# Designing a nanobody against adenosylcobinamide kinase

The target was adenosylcobinamide kinase from Lachnospiraceae, or possibly one domain of it. The site combined helical surfaces, a short strand and nearby loops, offering both hydrophobic and charged side chains. All structures and effects on binding were computed, not measured, and may be mistaken.

Target sequence: MQLYIGGYAQGKLAYVQEKLKGQEVPVVNDLHLWVKQLLQEGKPAEEIVLQYYKEHPDCIFICDEIGNGIVPMEKQEREYRERVGRLLIRLAEEAETVERIICGMGQKIK

Starting nanobody: EVQLVESGGGLVQAGGSLRLSCVASGINIRLRLMAWYRQPPGNERDWVATIPGGSTYYADSVKGRFTVSRDNAKNTLYLQMNSLEPEDTATYYCWDNSNSIWGQGTLVTVSS

Numbering ran sequentially along each chain, without an antibody numbering scheme. Each trial altered the parent sequence, meaning the best binder up to that point.

## Contacts across the three CDRs

Trial 1 made S100Y in CDR3, replacing a serine that hydrogen-bonded to target N29. When it was modeled, the complex was destabilized, and the parent sequence stayed. No reliable pose emerged, so crowding by the large ring was only a possible explanation.

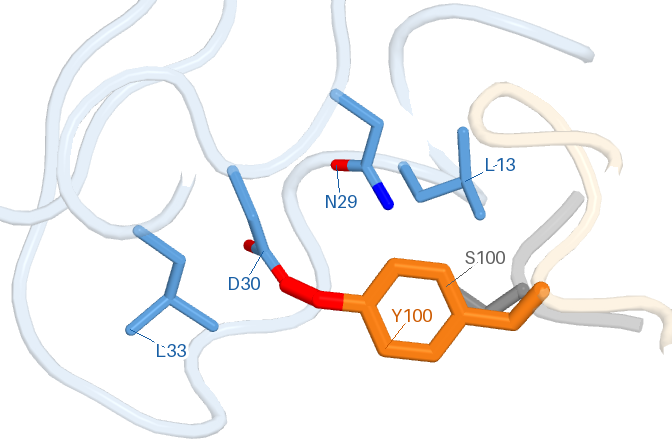
S100Y near target L13, N29 and D30, with the old side chain gray, the new one orange and target residues blue. Throughout, dashed lines are the polar contacts of just the one model drawn; the text goes by what most predictions agree on, which may be fewer bonds.

Trial 2 made T50N in CDR2, where threonine only grazed target W34 and Q37. The mutant was classified as reducing predicted affinity and was set aside. Its placement was uncertain, and the threonine's faint contacts did not explain the loss.

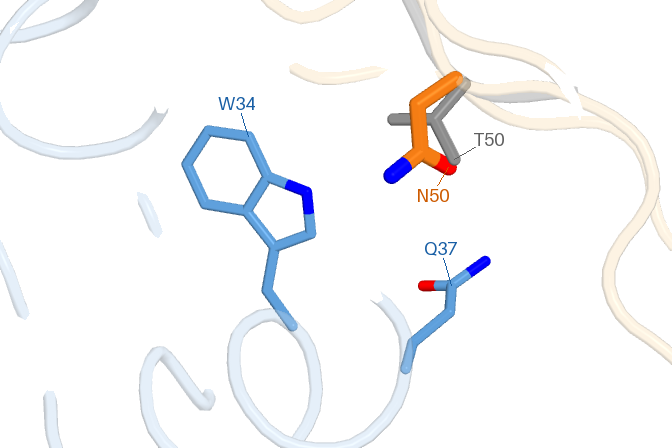
T50N beside target W34 and Q37.

Trial 3 made L31E in CDR1, whose leucine rested against target E24 and P26. The predicted verdict for binding was impairment, and the substitution was dropped. The model settled on no clear pose. Glutamate may have sacrificed nonpolar packing while bringing a negative charge toward target E24.

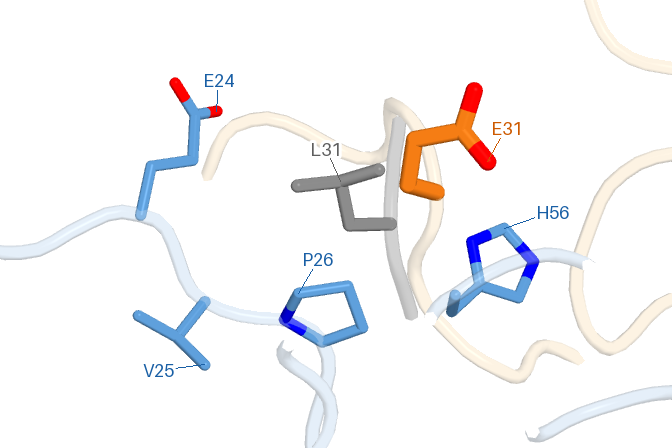
L31E near target E24, P26 and H56.

Trial 4 combined P52K+Y57M in CDR2. The proline lay against target W34 and Y52, and the tyrosine against target I48. When the pair was modeled, the complex was strongly destabilized, so neither was kept. No dependable pose remained. Two hydrophobic contacts had been altered at once, and their effects could not be separated.

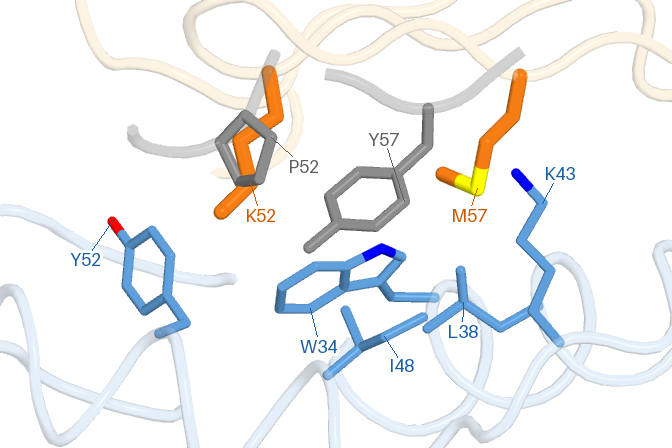
P52K+Y57M among target W34, I48 and Y52.

## CDR2 along the target helix

Trial 5 combined G53D+G54K. Binder G53 only brushed target Y52 and H56, and G54 did the same with target E55. The mutant was classified as enhancing predicted affinity and became the parent sequence.

Binder D53 leaned on target H56 and hydrogen-bonded to it, despite approaching the like-charged target E55, while K54 found no lasting partner. Binder L31 lost its packing on target E24, and S100 its hydrogen bond to target N29. The histidine contact plausibly helped, but neither substitution was tested alone.

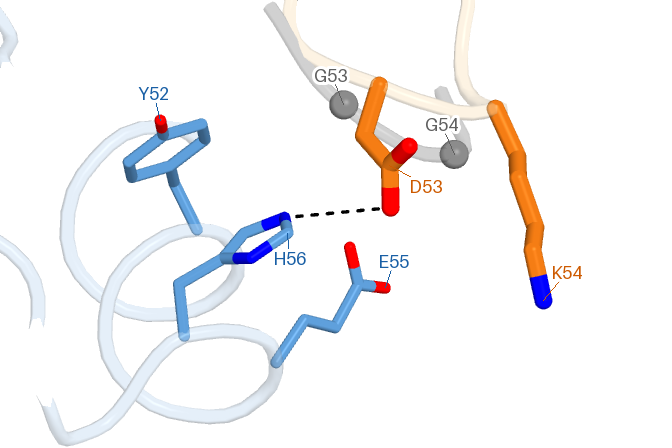
G53D+G54K beside target Y52, E55 and H56.

Trial 6 made Y57D, removing the ring that lay on target I48. Binding was predicted to be impaired, and tyrosine stayed. The aspartate touched target L38 and formed a salt bridge with target K43, but the I48 contact disappeared, as did a hydrogen bond from binder Y37 to target Q37. An ion pair apparently could not replace the ring's packing.

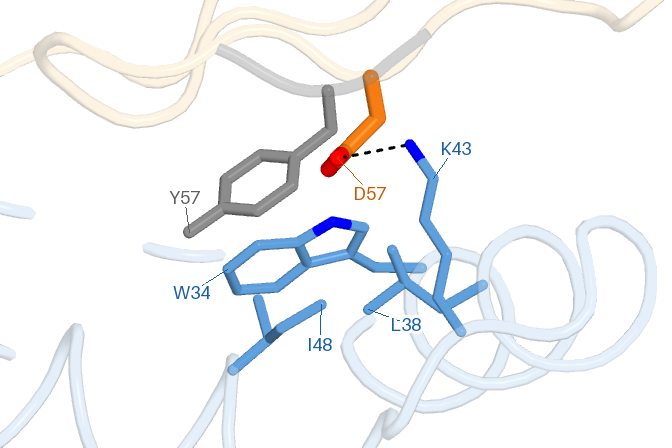
Y57D among target L38, K43 and I48.

Trial 7 made S55R. This serine had hydrogen-bonded to target E55 in the starting design but now had no stable contact. Modeling the substitution stabilized the complex, and it joined the parent sequence.

The arginine formed a salt bridge with target E55, probably because its long, positive side chain could reach the carboxylate. Binder Y57 also gained packing on target L38, while D53 stopped packing on target H56.

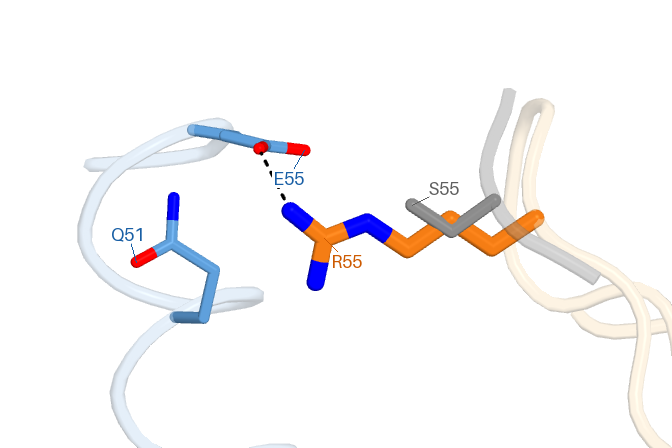
S55R beside target Q51 and E55.

## CDR3 beside the target strand

Trial 8 combined N28H+S100Y. Binder N28, in CDR1, was by then only lightly touching target E24, and S100 skimmed target L13 and N29. The mutant was classed as sharply reducing predicted affinity and was discarded. It had no trustworthy pose. S100Y had been unfavorable on an earlier parent, but the histidine's share remained unknown.

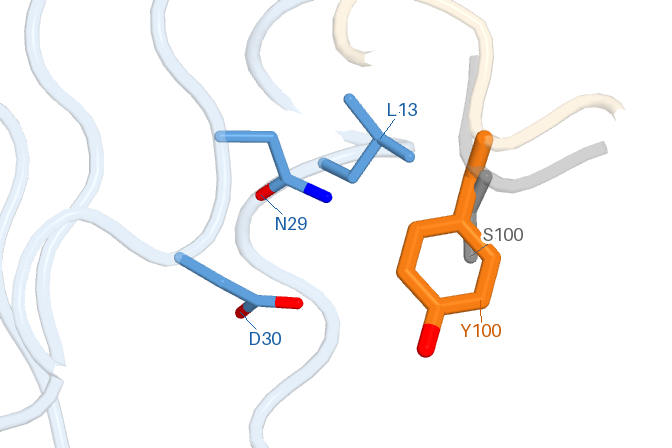
S100Y near target L13, N29 and D30.

Trial 9 combined P52F+S98W. The proline sat on target W34 and Y52, while the serine hydrogen-bonded to the backbone of target V27. The predicted verdict was severe impairment, and the parent sequence stood. The binder could not be placed reliably. Either bulky ring might have crowded the interface, and this trial could not say which.

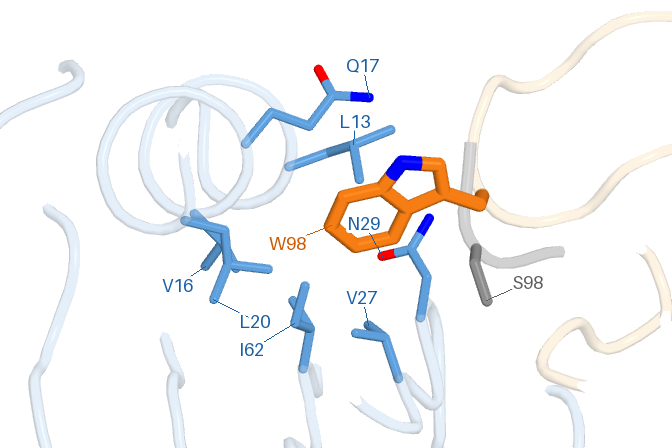
S98W among target L13, Q17, V27 and N29.

Trial 10 made S100R, again replacing the serine that skimmed target L13 and N29. The modeled complex was destabilized, and serine was retained. Arginine packed against target L13 and formed a salt bridge with target D30, but binder S98 lost its hydrogen bond to the backbone of target V27. Together with the tyrosine result, this suggested that large side chains here disturbed the seating of CDR3.

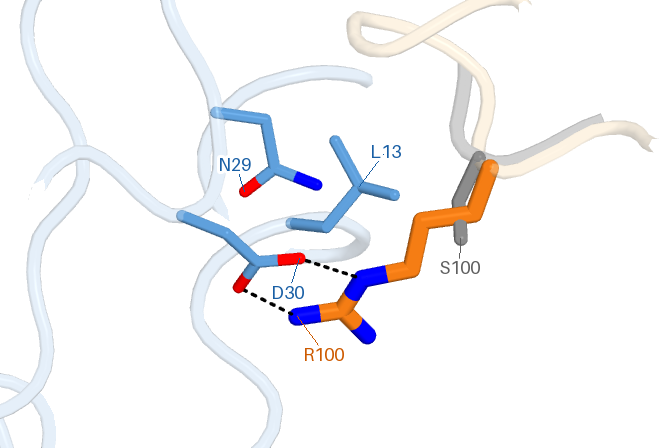
S100R near target L13, N29 and D30.

## Side chains of CDR2 and CDR3

Trial 11 made R55T, replacing the arginine paired with target E55. The mutant fell in the class of reduced predicted affinity and was not adopted. Threonine held no consistent contact. Like serine, it was short and neutral, supporting the inference that this position benefited from reach and positive charge.

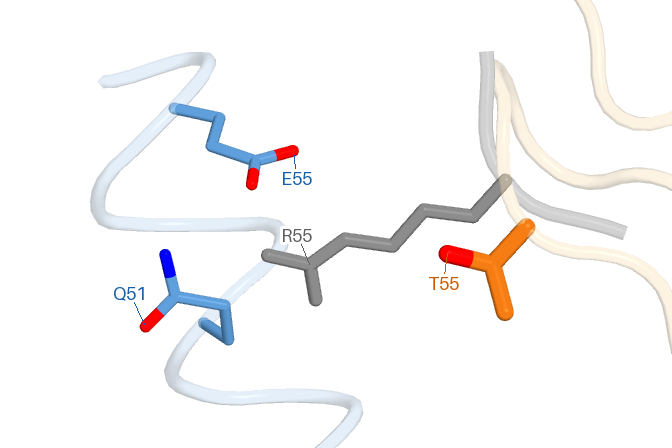
R55T beside target Q51 and E55.

Trial 12 made Y57I, where tyrosine then spanned target L38, K43 and I48. Binding was predicted to suffer badly, so the parent sequence was unchanged. The binder adopted a different pose, with isoleucine against target Y52. A short, branched side chain apparently could not cover the same surface as the flat ring, despite being hydrophobic.

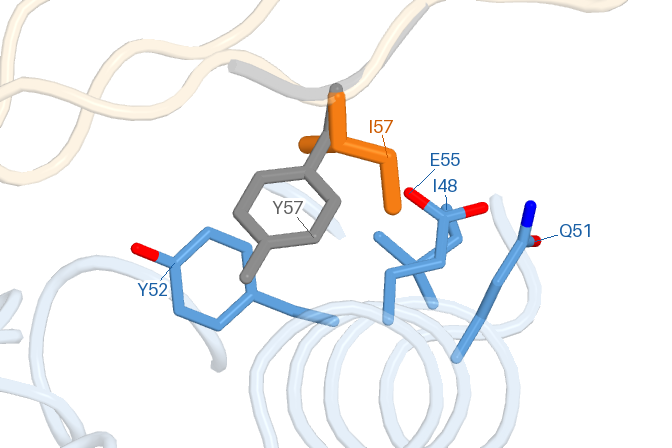
Y57I near target I48, Q51, Y52 and E55, with the old binder laid onto the new pose.

Trial 13 combined T50S+P52L. The threonine made only glancing contact with target W34 and Q37, and the proline was seated on target W34 and Y52. In the model the complex was greatly destabilized, and both were dropped. No firm pose was found. Suspicion fell on the loss of proline, shared with earlier pairs, but T50S could also have contributed.

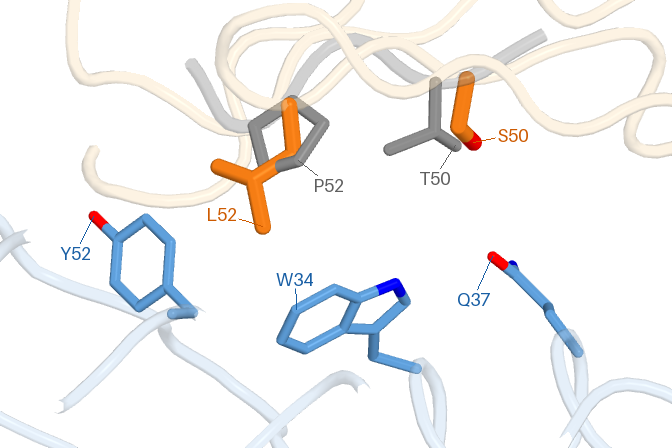
T50S+P52L beside target W34, Q37 and Y52.

Trial 14 made S98I, replacing the serine that hydrogen-bonded to the backbone of target V27. The mutant was classified as greatly enhancing predicted affinity and became the parent sequence.

Isoleucine nestled against target L13 and V27, and its backbone hydrogen-bonded to target N29. It probably covered a hydrophobic patch that serine had left unused. Elsewhere, binder W47, D53 and R55 gained packing on target K43, H56 and E55, respectively, and D53 no longer sat close to E55. Binder Y37 lost its hydrogen bond to target Q37, and Y57 its contact with target L38.

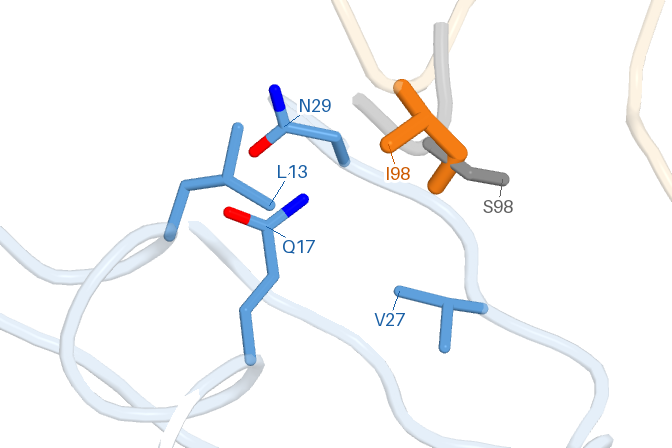
S98I among target L13, Q17, V27 and N29.

## CDR2 against the hydrophobic patch

Trial 15 made P52L alone, at the contact with target W34 and Y52. The predicted verdict was severe impairment, and proline stayed. The pose was unresolved, as in trial 13, so leucine was disruptive even without T50S. Proline restricts the backbone, and that rigidity may have held CDR2 in shape.

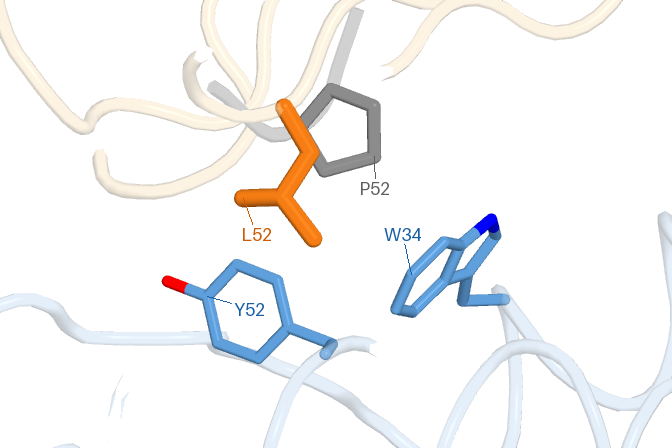
P52L beside target W34 and Y52, with the variant laid onto the earlier design's pose.

Trial 16 made P52F alone, replacing the same proline on target W34 and Y52. When it was modeled, the complex was strongly destabilized, and it was not carried forward. No convincing pose appeared. Aromatic rings can stack, but this space probably suited the compact proline better. P52F alone might therefore have accounted for trial 9, leaving S98W unjudged.

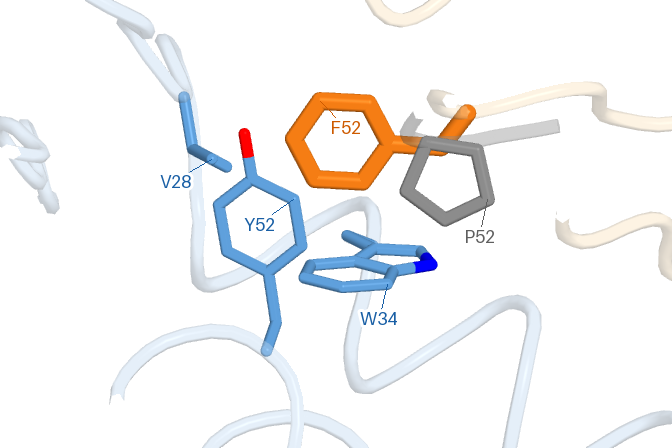
P52F near target V28, W34 and Y52.

Trial 17 made Y57M alone, where tyrosine rested on target I48. The mutant was classed as sharply reducing predicted affinity and was set aside. Methionine touched target W34 and I48, but binder R55 lost its packing on target Q51, and Y58 its backbone hydrogen bond to target K43. The rigid tyrosine ring may have positioned its neighbors in a way that flexible methionine could not.

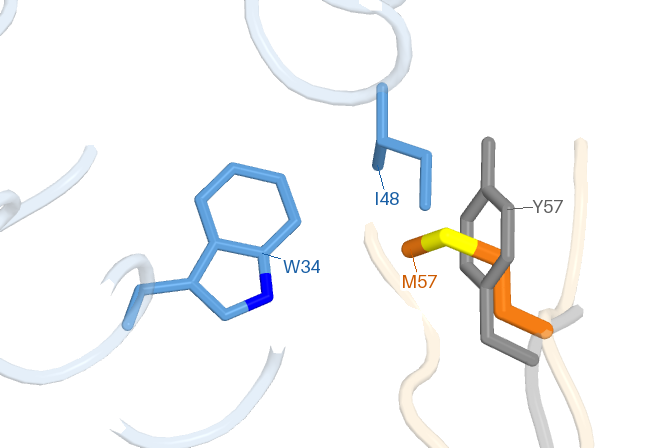
Y57M beside target W34 and I48.

Trial 18 made P52Y, once more at the contact with target W34 and Y52. Binding was predicted to be heavily impaired, and the parent sequence was kept. Again the binder lacked a reliable pose. Like the other replacements here, tyrosine added bulk and removed proline's backbone constraint, and either change could have been responsible.

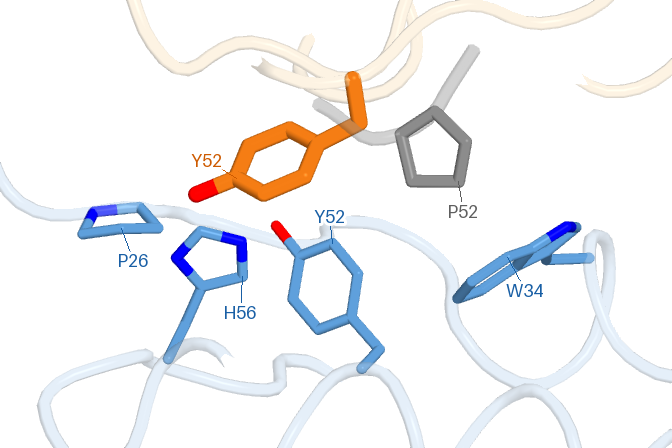
P52Y among target P26, W34, Y52 and H56.

## What the target wants from a binder

The best design came from trial 14 and carried G53D+G54K+S55R+S98I. Its interface was modeled with confidence, and it was predicted to bind far better than the starting nanobody.

Final sequence: EVQLVESGGGLVQAGGSLRLSCVASGINIRLRLMAWYRQPPGNERDWVATIPDKRTYYADSVKGRFTVSRDNAKNTLYLQMNSLEPEDTATYYCWDNINSIWGQGTLVTVSS

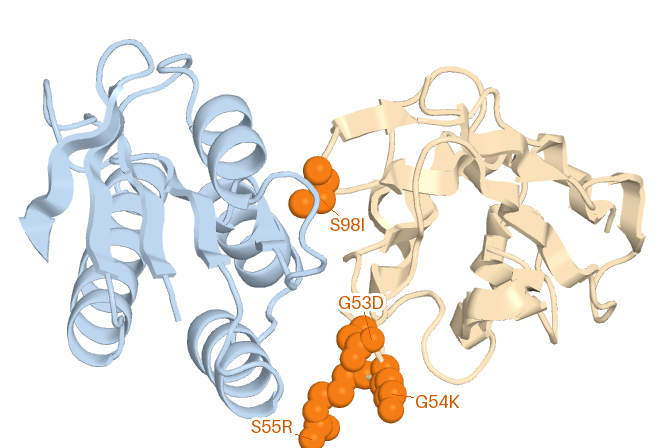
The final complex, with the target pale blue, the binder pale orange and side chains that differ from the start as orange spheres.

The predictions favored hydrophobic side chains of particular shapes: proline at binder position 52 against target W34 and Y52, tyrosine at 57 on target I48, and isoleucine at 98 against target L13 and V27. Among charged residues, they favored a long, positive side chain at 55 facing target E55. Aspartate at 53 engaged target H56, although its benefit was never separated from that of K54.

Several supporting contacts went untested. Binder R30 and D60 formed salt bridges with target E24 and K43, respectively, binder L33 lay on target W34, binder W47 covered target Q37, E41 and K43, and binder N97 hydrogen-bonded to the backbone of target N29.

The predictions argued against replacing binder P52 or Y57, and against glutamate at 31, asparagine at 50 and large side chains at 100. They favored a new salt bridge where existing contacts were largely preserved, but not where it came at the expense of established packing or a hydrogen bond to the target's backbone.